Designing an antibody Fv against a Nocardia DUF4254 domain-containing protein

How does an antibody grip a surface where opposite charges sit side by side? This site on a DUF4254 domain-containing protein from Nocardia centers on a helix bearing a cluster of arginines next to a glutamate, so an acid that approaches the positive charges risks meeting a negative one. To either side lie a loop with exposed backbone and a greasy helical patch.

The target sequence is: MSVAMMNEQPLFPNAEHLRRAFRGDAVALPLPGLADAASAMISVHHQRREALQQLHAPDALSANALRQAVREFTAAEAQLTTLATAIDQSVVRVLRSRPHVAGVWHTETVGSIVSRLAELWLNYLDSQTHEDAYRVARISDAYNCLVAELTTGRRLPPDM

The starting Fv is: VH: EVQLVQSGAEVKKPGSSVKVSCKASGYTFTNLEISWVRQAPGQGLEWMGEIDTVLGAIYYAQKFQGRVTITADESTSTAYMELSSLRSEDTAVYYCAREDMKGLIILDYWGQGTLVTVSS VL: NFMLTQPHSVSESPGKTVTISCTRSSGSIGDYSVQWYQQRPGSAPTTVIYRNDQRPSGVPDRFSGSIDSSSNSASLTISGLKTEDEADYYCQSSGDDGLTYVFGGGTKLTVL

Here is the predicted structure of the unmutated complex.
């Protein structure tokens, strides 16, 4: 990769940009729809976790409260799928406009990795443990590798 | 309670280097997300860079690129900022700062500051 | 490199309202969140506004922040000025890479 290519604005946000988006910071980088979806994923993951916590406290719940918790969990799961799909569609749009990419195979993994990063980031903020920090670091590395490969026109191995 | 405690004041000659430490305490496990900000006497705040040990990333302000090195030692919960090729205009108070525990406020906890004086 | 330009000083009487501006020289002010810091002499800065218009816990509601896209600027407004508000005030935002930060030059607020 030449030095001139390193001076251009990146095609995708890196993991640090995503972390700032999770914090609610404005991030005006390529794929602003990706940053918006990532920011929204934090609140949806919080809703999902709250619903799960209610479902794991059975002696405190009425039948109505249980139904509401299942409804909130199901809605959160559906919303996360919608957000991940929106991210993947944005990635396809950017890659389709570039000459070295025809028929991008699996952009769904970008959306799913961002969703996993949002979830692990939320867990880390709550626990502040080395284990949760490590999980964030691992998924962040996977994300950074994936977007680097997409930028250069190389695909990551499927098991990443 | 989160605290950032910095090393003591230093007097340096032009052309030398200084290394300021910032020890974090007050939480169960050590993950360092530390920014460095300086302030020359009577002047404004100037962001120098940050280290994010969770993501393994370091970012520097362009003005300091090549002269500043930010590192961290997770085992001692300590971040370091080293500034080389010191000049008289590097005389300043150097602060470390980090985000709040909820990750909402970027520079919420600040160290007490370390005065570095560069004089011949 | 872009700059965040603030007035060097402002002054106003107790009980009045003051507004401190922060103008971005390139790029859009709305593209990156703006923070505001208060610094009293001899002390480290403290955050009074984050993410353009949010107040940390413990900051009085007479402190408010806003963005004006037409002038490419952010503003800190302090109503009901008190003598303890006398301090230096800094804005801060991100560089165009979204990874680095830049402070404004600072504004000395005098309450007379």
């Amino acid at each position: 990769m030449s030095v001139a290519m390193m001076n251009e604005q990146p095609l995708f946000p890196n993991a640090e940009h995503l972390r700032r988006a999770f914090r609610g910071d404005a991030v005006a980088l390529p794929l602003p729809g990706l940053a918006d979806a990532a920011s929204a994923m934090i609140s949806v993951h919080h809703q999902r976790r709250e619903a799960l916590q209610q479902l794991h406290a059975p002696d405190a719940l009425s039948a109505n409260a249980l139904r509401q918790a299942v409804r909130e969990f199901t809605a959160a799961e559906a919303q996360l799928t919608t957000l991940a799909t929106a991210i993947d569609q944005s990635v396809v749009r950017v890659l389709r406009s570039r000459p070295h990419v025809a028929g991008v195979w699996h952009t769904e993994t970008v959306g799913s990795i961002v969703s996993r990063l949002a979830e692990l980031w939320l867990n880390y903020l709550d626990s502040q443990t080395h284990e949760d920090a490590y999980r964030v670091a691992r998924i962040s590395d996977a994300y950074n590798c994936l977007v680097a490969e997409l930028t250069t026109g190389r695909r990551l191995p499927p098991d990443m | 309670e989160v605290q950032l405690v910095q090393s003591g004041a230093e007097v340096k000659k032009p052309g030398s280097s200084v290394k300021v430490s910032c020890k974090a305490s007050g939480y169960t496990f050590t993950n360092l997300e530390i920014s460095w900000v300086r302030q020359a006497p009577g002047q404004g705040l100037e962001w120098m860079g940050e280290i994010d040990t969770v993501l393994g990333a370091i970012y520097y302000a362009q003005k300091f690129q090549g002269r500043v090195t930010i590192t961290a030692d997770e085992s001692t919960s300590t971040a370091y900022m080293e500034l080389s090729s010191l000049r008289s205009e590097d005389t300043a108070v150097y602060y470390c700062a980090r985000e709040d525990m909820k990750g909402l406020i970027i520079l919420d906890y600040w160290g007490q500051g370390t005065l570095v004086t560069v004089s011949s | 490199n872009f700059m965040l330009t603030q007035p060097h000083s402002v002054s106003e009487s107790p009980g009045k309202t003051v507004t401190i501006s922060c103008t971005r020289s390139s790029g859009s002010i709305g593209d990156y969140s703006v923070q505001w810091y208060q610094q009293r002499p001899g002390s480290a800065p403290t955050t009074v506004i984050y993410r353009n218009d949010q107040r940390p816990s413990g900051v009085p509601d007479r402190f408010s922040g806003s963005i004006d896209s037409s002038s490419n600027s952010a503003s800190l407004t302090i109503s009901g000025l008190k003598t303890e508000d006398e301090a230096d005030y800094y804005c801060q935002s991100s560089g165009d890479d979204g990874l680095t930060y830049v402070f404004g030059g600072g504004t000395k607020l005098t309450v007379l």

All structures and outcomes here come from computation, and none from experiment. Numbering runs sequentially along each chain, without an antibody scheme. Binder residues are marked heavy-chain or light-chain, and each round makes replacements in the best design so far, the incumbent.

Q: Round 1 combines heavy-chain N31Y with light-chain S33I and Y101W. How do larger side chains fare?

A: The calculation strongly disfavors them. In the incumbent, heavy-chain N31 rests against target Y124, light-chain S33 hydrogen-bonds to the backbone of target A26, and light-chain Y101 lies against target R20. The variant cannot be placed reliably. Crowding or the loss of the serine hydroxyl could be responsible.

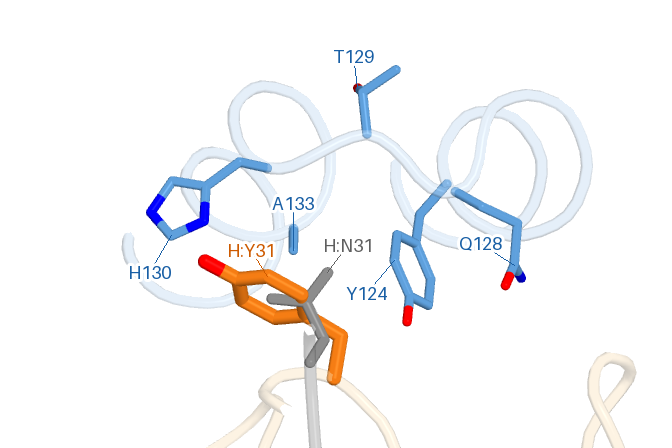
Heavy-chain N31Y is shown near target Y124, Q128 and H130, with the old side chain gray, the new one orange and target residues blue. Dashes in these pictures mark polar contacts in a single prediction; some don't hold up in repeat predictions, and the text doesn't count them.

Q: What does heavy-chain L55Q, in CDR-H2, do in round 2?

A: The variant is predicted to bind far more weakly. The leucine nestles against target A15 and E16, whereas glutamine leaves the binding mode uncertain. A polar amide is probably costly to bury there.

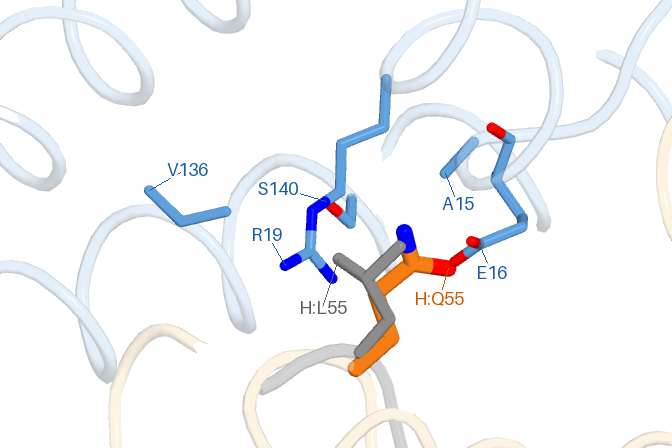
Heavy-chain L55Q is overlaid on the earlier pose, beside target A15, E16 and R19.

Q: Round 3 brings heavy-chain E33D with light-chain S33D and Y101R. What follows?

A: This set is heavily disfavored, and no dependable complex emerges. Heavy-chain E33 forms a salt bridge with target R19, which a shorter acid may not reach. Light-chain S33D would put an acid beside target D25, and light-chain Y101R a base beside target R20. Any of these could hurt.

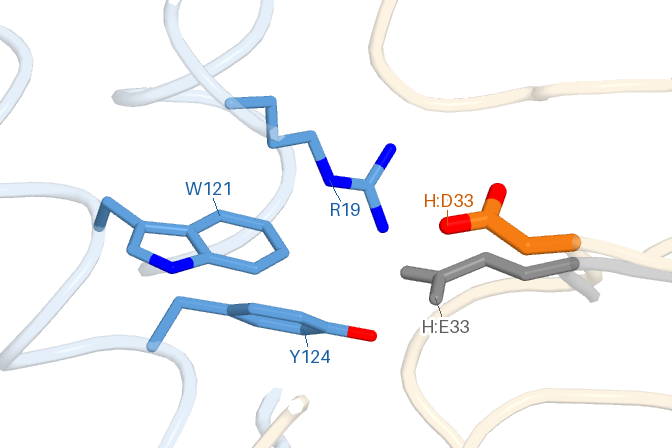
Heavy-chain E33D is overlaid on the earlier pose, near target R19, W121 and Y124.

Q: In round 4, what comes of light-chain D97I, in CDR-L3?

A: Predicted binding is much weaker, with no trustworthy placement. The aspartate hydrogen-bonds to target H17 through its backbone, which isoleucine also has, so the contacts do not explain the result. Perhaps aspartate supports the loop's shape.

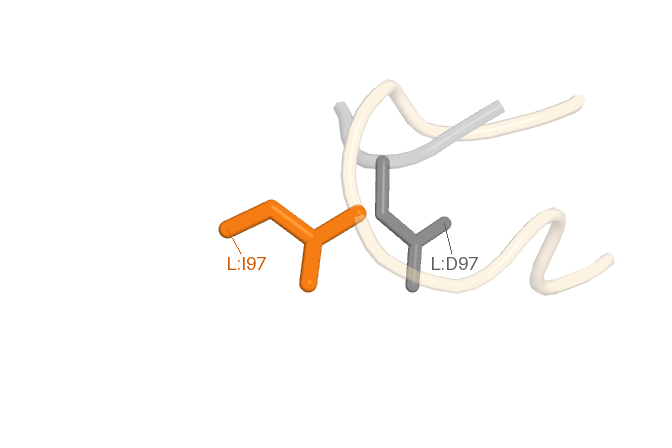
Light-chain D97I is overlaid on the earlier pose, with no target residue close enough to draw.

Q: Round 5 turns an acid into an amide with heavy-chain E99Q. How does that compare?

A: It is strongly disfavored by the calculation. This CDR-H3 glutamate forms salt bridges with target R19 and R23, and without it the pose becomes unreliable. Glutamine is nearly the same size, which points to the charge as what matters.

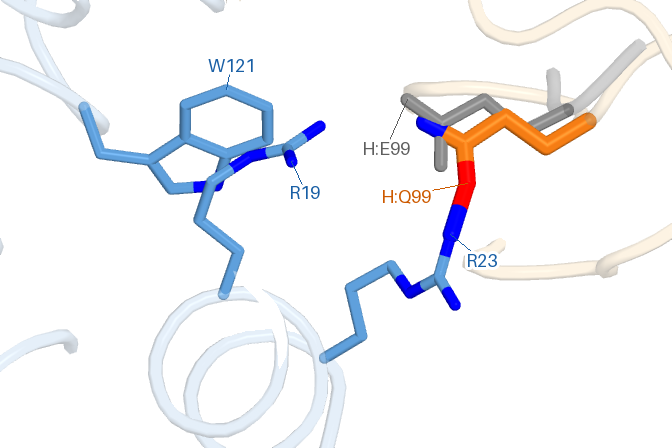
Heavy-chain E99Q appears with target R19, R23 and W121.

Q: What happens in round 6, with heavy-chain F29Q and I106M plus light-chain Y32L?

A: This design is predicted to bind more tightly and becomes the incumbent. Heavy-chain F29 only grazes target H130, while the new glutamine settles against target Q128, plausibly a suitable polar neighbor. Yet heavy-chain M106 meets target R23 less closely than isoleucine does, light-chain L32 gives up the tyrosine's hydrogen bond and packing with target A28, and light-chain D31 loses its packing there too. The contacts thus explain the gain poorly, and no replacement can take sole credit.

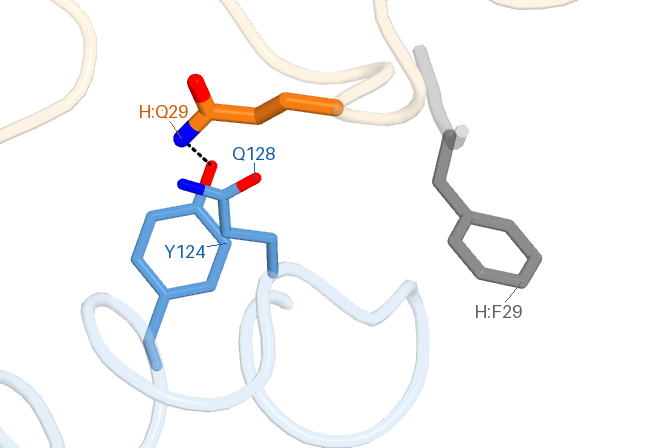
Heavy-chain F29Q appears near target Y124 and Q128, with the old binder overlaid on the new pose.

Q: Round 7 tries heavy-chain I58F. What does a ring do here?

A: Predicted binding is essentially unchanged, and the incumbent stays. The isoleucine only brushes target S2 and V3, and phenylalanine finds no lasting partner, so this CDR-H2 position seems peripheral.

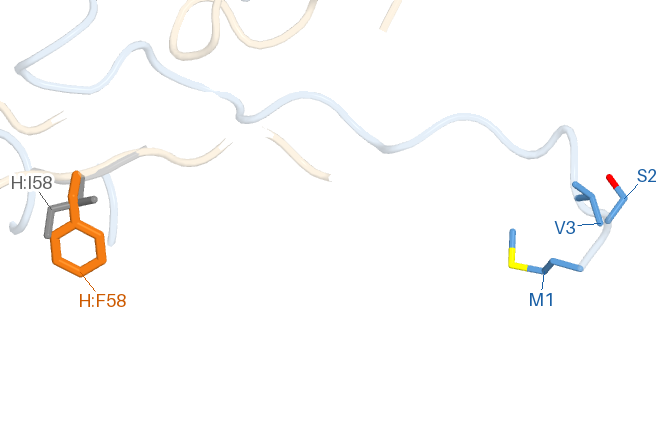
Heavy-chain I58F is drawn with target M1, S2 and V3.

Q: How does round 8, pairing heavy-chain Y59W with light-chain Y101L, turn out?

A: The calculation disfavors the pair. The tryptophan lies against target E16, as its predecessor does, but the leucine scarcely reaches target R20. Heavy-chain E33 also loses a salt bridge to that arginine, and heavy-chain D52 its packing against target E16. A flat ring may suit arginine better than leucine does, though neither replacement is tested alone.

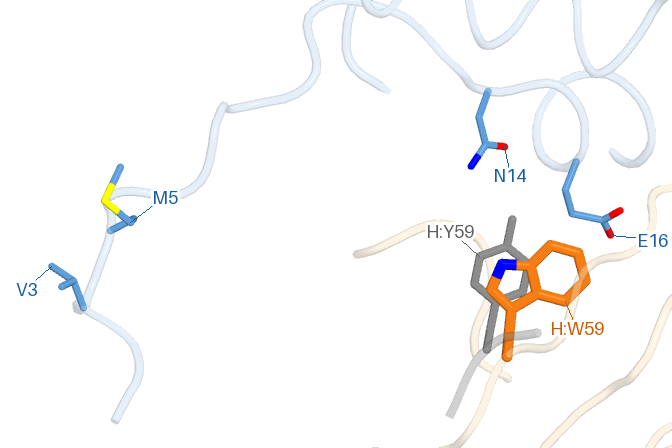
Heavy-chain Y59W is shown beside target M5, N14 and E16.

Q: Round 9 makes heavy-chain G56K and K102F. What is the effect?

A: Binding is expected to be far weaker, and the complex is poorly defined. The original residues only skim target M1 and L125, respectively, so direct contacts say little. Either replacement might distort its loop.

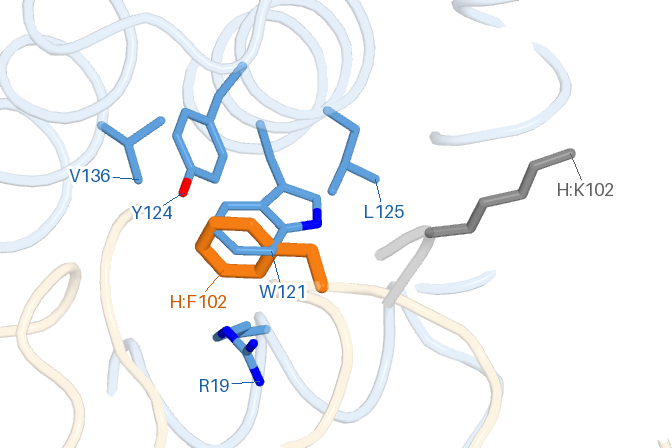
Heavy-chain K102F is overlaid on the earlier pose, near target W121, Y124 and L125.

Q: What about heavy-chain L55V with light-chain L32Y and L99E, in round 10?

A: The combination is sharply disfavored and yields no convincing pose. Heavy-chain L55 fits against target A15, E16 and R19, which valine may be too short to cover. Light-chain L99 lies on target E16 and H17, where glutamate would invite repulsion. The restored tyrosine, present in the starting design, is a less likely cause.

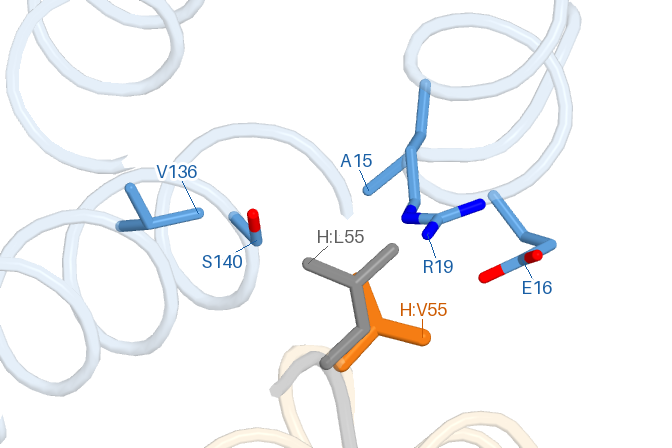
Heavy-chain L55V is overlaid on the earlier pose, beside target A15, E16 and R19.

Q: Round 11 introduces heavy-chain I58T, E99D and G103N. Where does that lead?

A: The variant is predicted to bind more weakly. The aspartate keeps the salt bridge to target R23 but drops the one to R19. Heavy-chain E50 picks up target R19, while heavy-chain E33 loses its bridges to target R19 and R20. The other replacements shed only faint contacts, so the shorter acid may be unsettling the charge network.

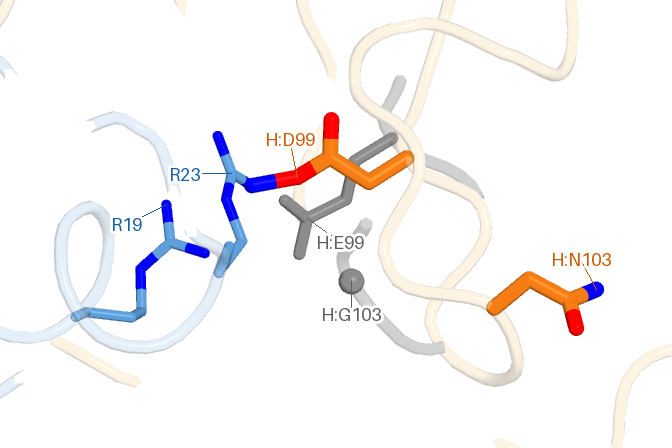
Heavy-chain E99D and G103N appear with target R19 and R23.

Q: In round 12, what do heavy-chain E50P and I51F do alongside light-chain L32Q?

A: They are strongly disfavored by the calculation, which cannot settle on a complex. Of the original residues, only heavy-chain E50 has a steady contact, bridging to target R20 despite nearby E16. Proline removes that charge and may bend the backbone, although the phenylalanine could also disturb the fold.

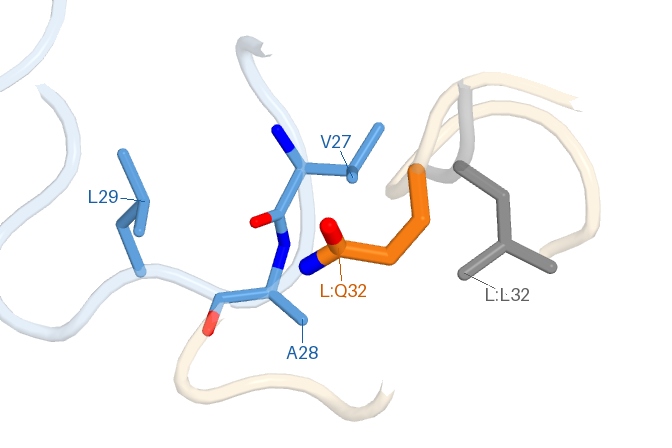
Light-chain L32Q is overlaid on the earlier pose, near target V27, A28 and L29.

Q: Round 13 exchanges isomers with heavy-chain L104I. Does it matter?

A: The calculation has no clear preference, so leucine stays. Both side chains make only glancing contact with target R23. Heavy-chain Q29 loses its packing against target Q128 at no evident cost.

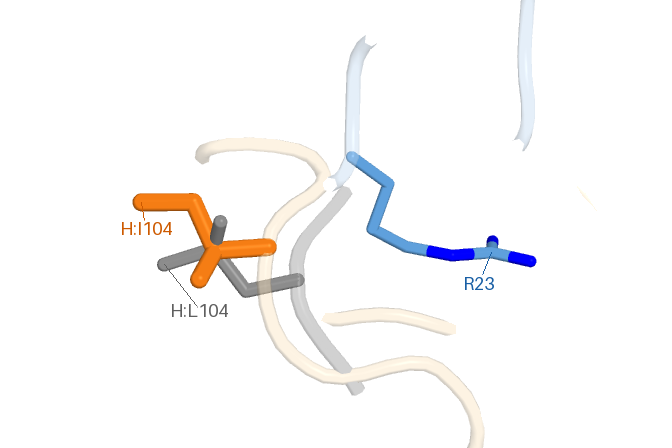
Heavy-chain L104I is drawn beside target R23.

Q: How does light-chain L99Y fare in round 14?

A: Modelled binding weakens greatly, and the pose is left in doubt. The leucine sits against target E16 and H17 while its backbone hydrogen-bonds to target R20. Tyrosine may be too large or too polar. Together with the glutamate in round 10, this suggests a place for a medium-sized nonpolar group.

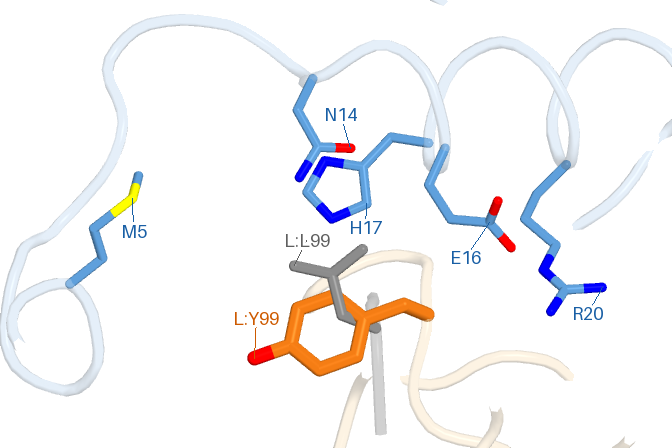
Light-chain L99Y appears among target E16, H17 and R20.

Q: Round 15 joins heavy-chain M106I to light-chain G98Q. What results?

A: The calculation favors this design, making it the incumbent. The restored isoleucine again presses against target R23. The glutamine keeps glycine's backbone hydrogen bond to target R20 and adds a side chain that reaches target L29, while light-chain D31 regains its packing against target A28. Fuller surface contact probably helps, but either replacement could supply the gain.

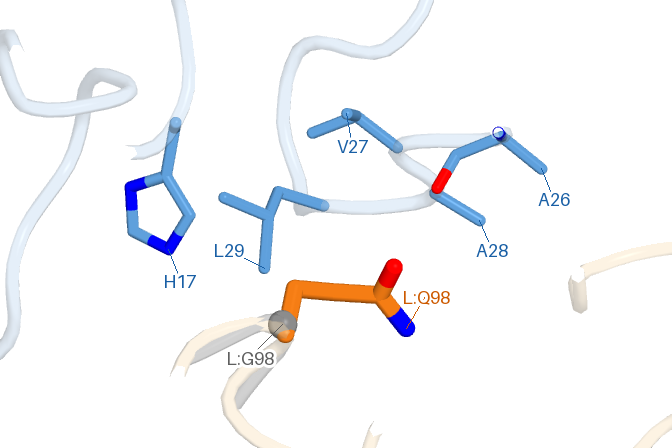
Light-chain G98Q is shown with target H17, V27 and L29.

Q: What happens when round 16 removes a side chain through heavy-chain L104G?

A: Tighter binding is predicted, and the glycine is carried forward. The position itself still only grazes target R23. Nearby, however, heavy-chain E99 now lies against that arginine, and heavy-chain M101 trades a backbone hydrogen bond to target Q128 for packing against target Y124 and L125. Since leucine and isoleucine behave alike here, less bulk or more flexibility may let CDR-H3 seat more closely.

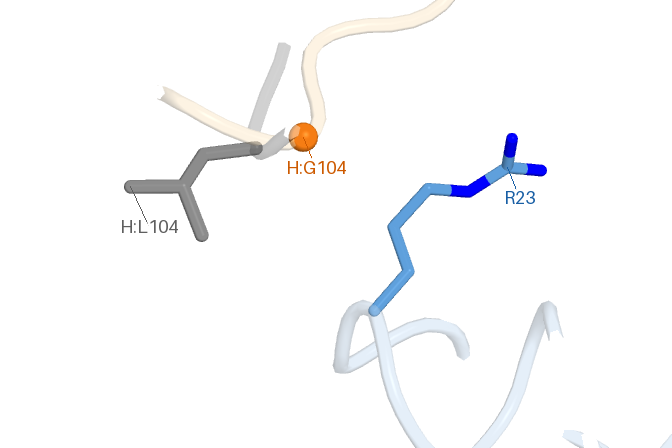
Heavy-chain L104G is drawn beside target R23.

Q: Round 17 tests heavy-chain Q29S with light-chain L32Y and Q98G. How does it compare?

A: It is neither favored nor disfavored, and the incumbent stands. Serine, like glutamine, only brushes target Q128. The glycine loses contact with target V27 and L29, but the tyrosine covers target V27 and A28, and light-chain D31 gains a backbone hydrogen bond to the latter. These changes may offset each other.

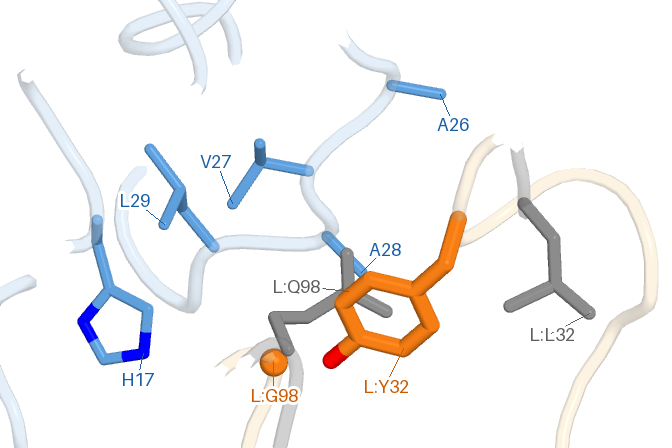
Light-chain Q98G and L32Y appear with target V27, A28 and L29.

The overall best is the round 16 design, which carries heavy-chain F29Q and L104G with light-chain Y32L and G98Q. It is predicted to bind far more tightly than the start, with a confidently modelled interface.

Its sequence is: VH: EVQLVQSGAEVKKPGSSVKVSCKASGYTQTNLEISWVRQAPGQGLEWMGEIDTVLGAIYYAQKFQGRVTITADESTSTAYMELSSLRSEDTAVYYCAREDMKGGIILDYWGQGTLVTVSS VL: NFMLTQPHSVSESPGKTVTISCTRSSGSIGDLSVQWYQQRPGSAPTTVIYRNDQRPSGVPDRFSGSIDSSSNSASLTISGLKTEDEADYYCQSSGDDQLTYVFGGGTKLTVL

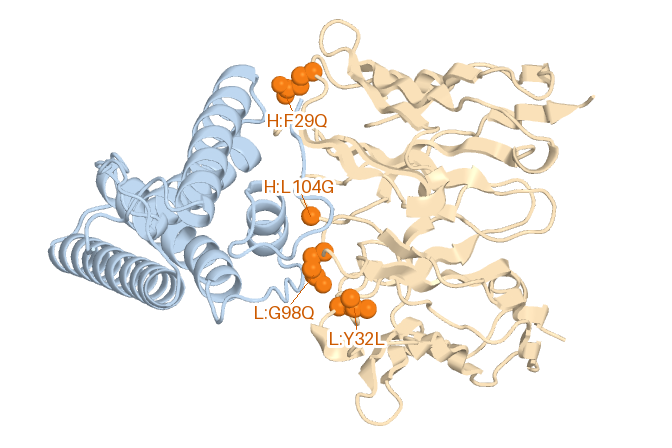
The final complex shows the target in pale blue and the binder in pale orange, with side chains that differ from the start as orange spheres.

What, then, does this target want? The predictions favor acids facing its arginines, even with target E16 close by. Heavy-chain E33 and E99 pair with target R19 and R23, heavy-chain D52 with target R19, and heavy-chain E50 with target R20. Heavy-chain E99 appears to need its charge and probably its length.

Around those charges, the predictions favor leucines at heavy-chain 55 and light-chain 99 against the helix, and nonpolar heavy-chain V54 and M101 on the patch around target Y124. They also favor glycine at heavy-chain 104, aspartate at light-chain 97 and, less certainly, tyrosine at light-chain 101. The target loop from V27 to L29 seems to accept either light-chain Q98 or Y32 as a partner.

The things to avoid, by these predictions, are neutralizing the central acids, making either key leucine polar or bulky, and probably shortening the acids or adding like charges beside target E16, R20 or D25. Even a loop side chain that hardly meets the target may not be free to change.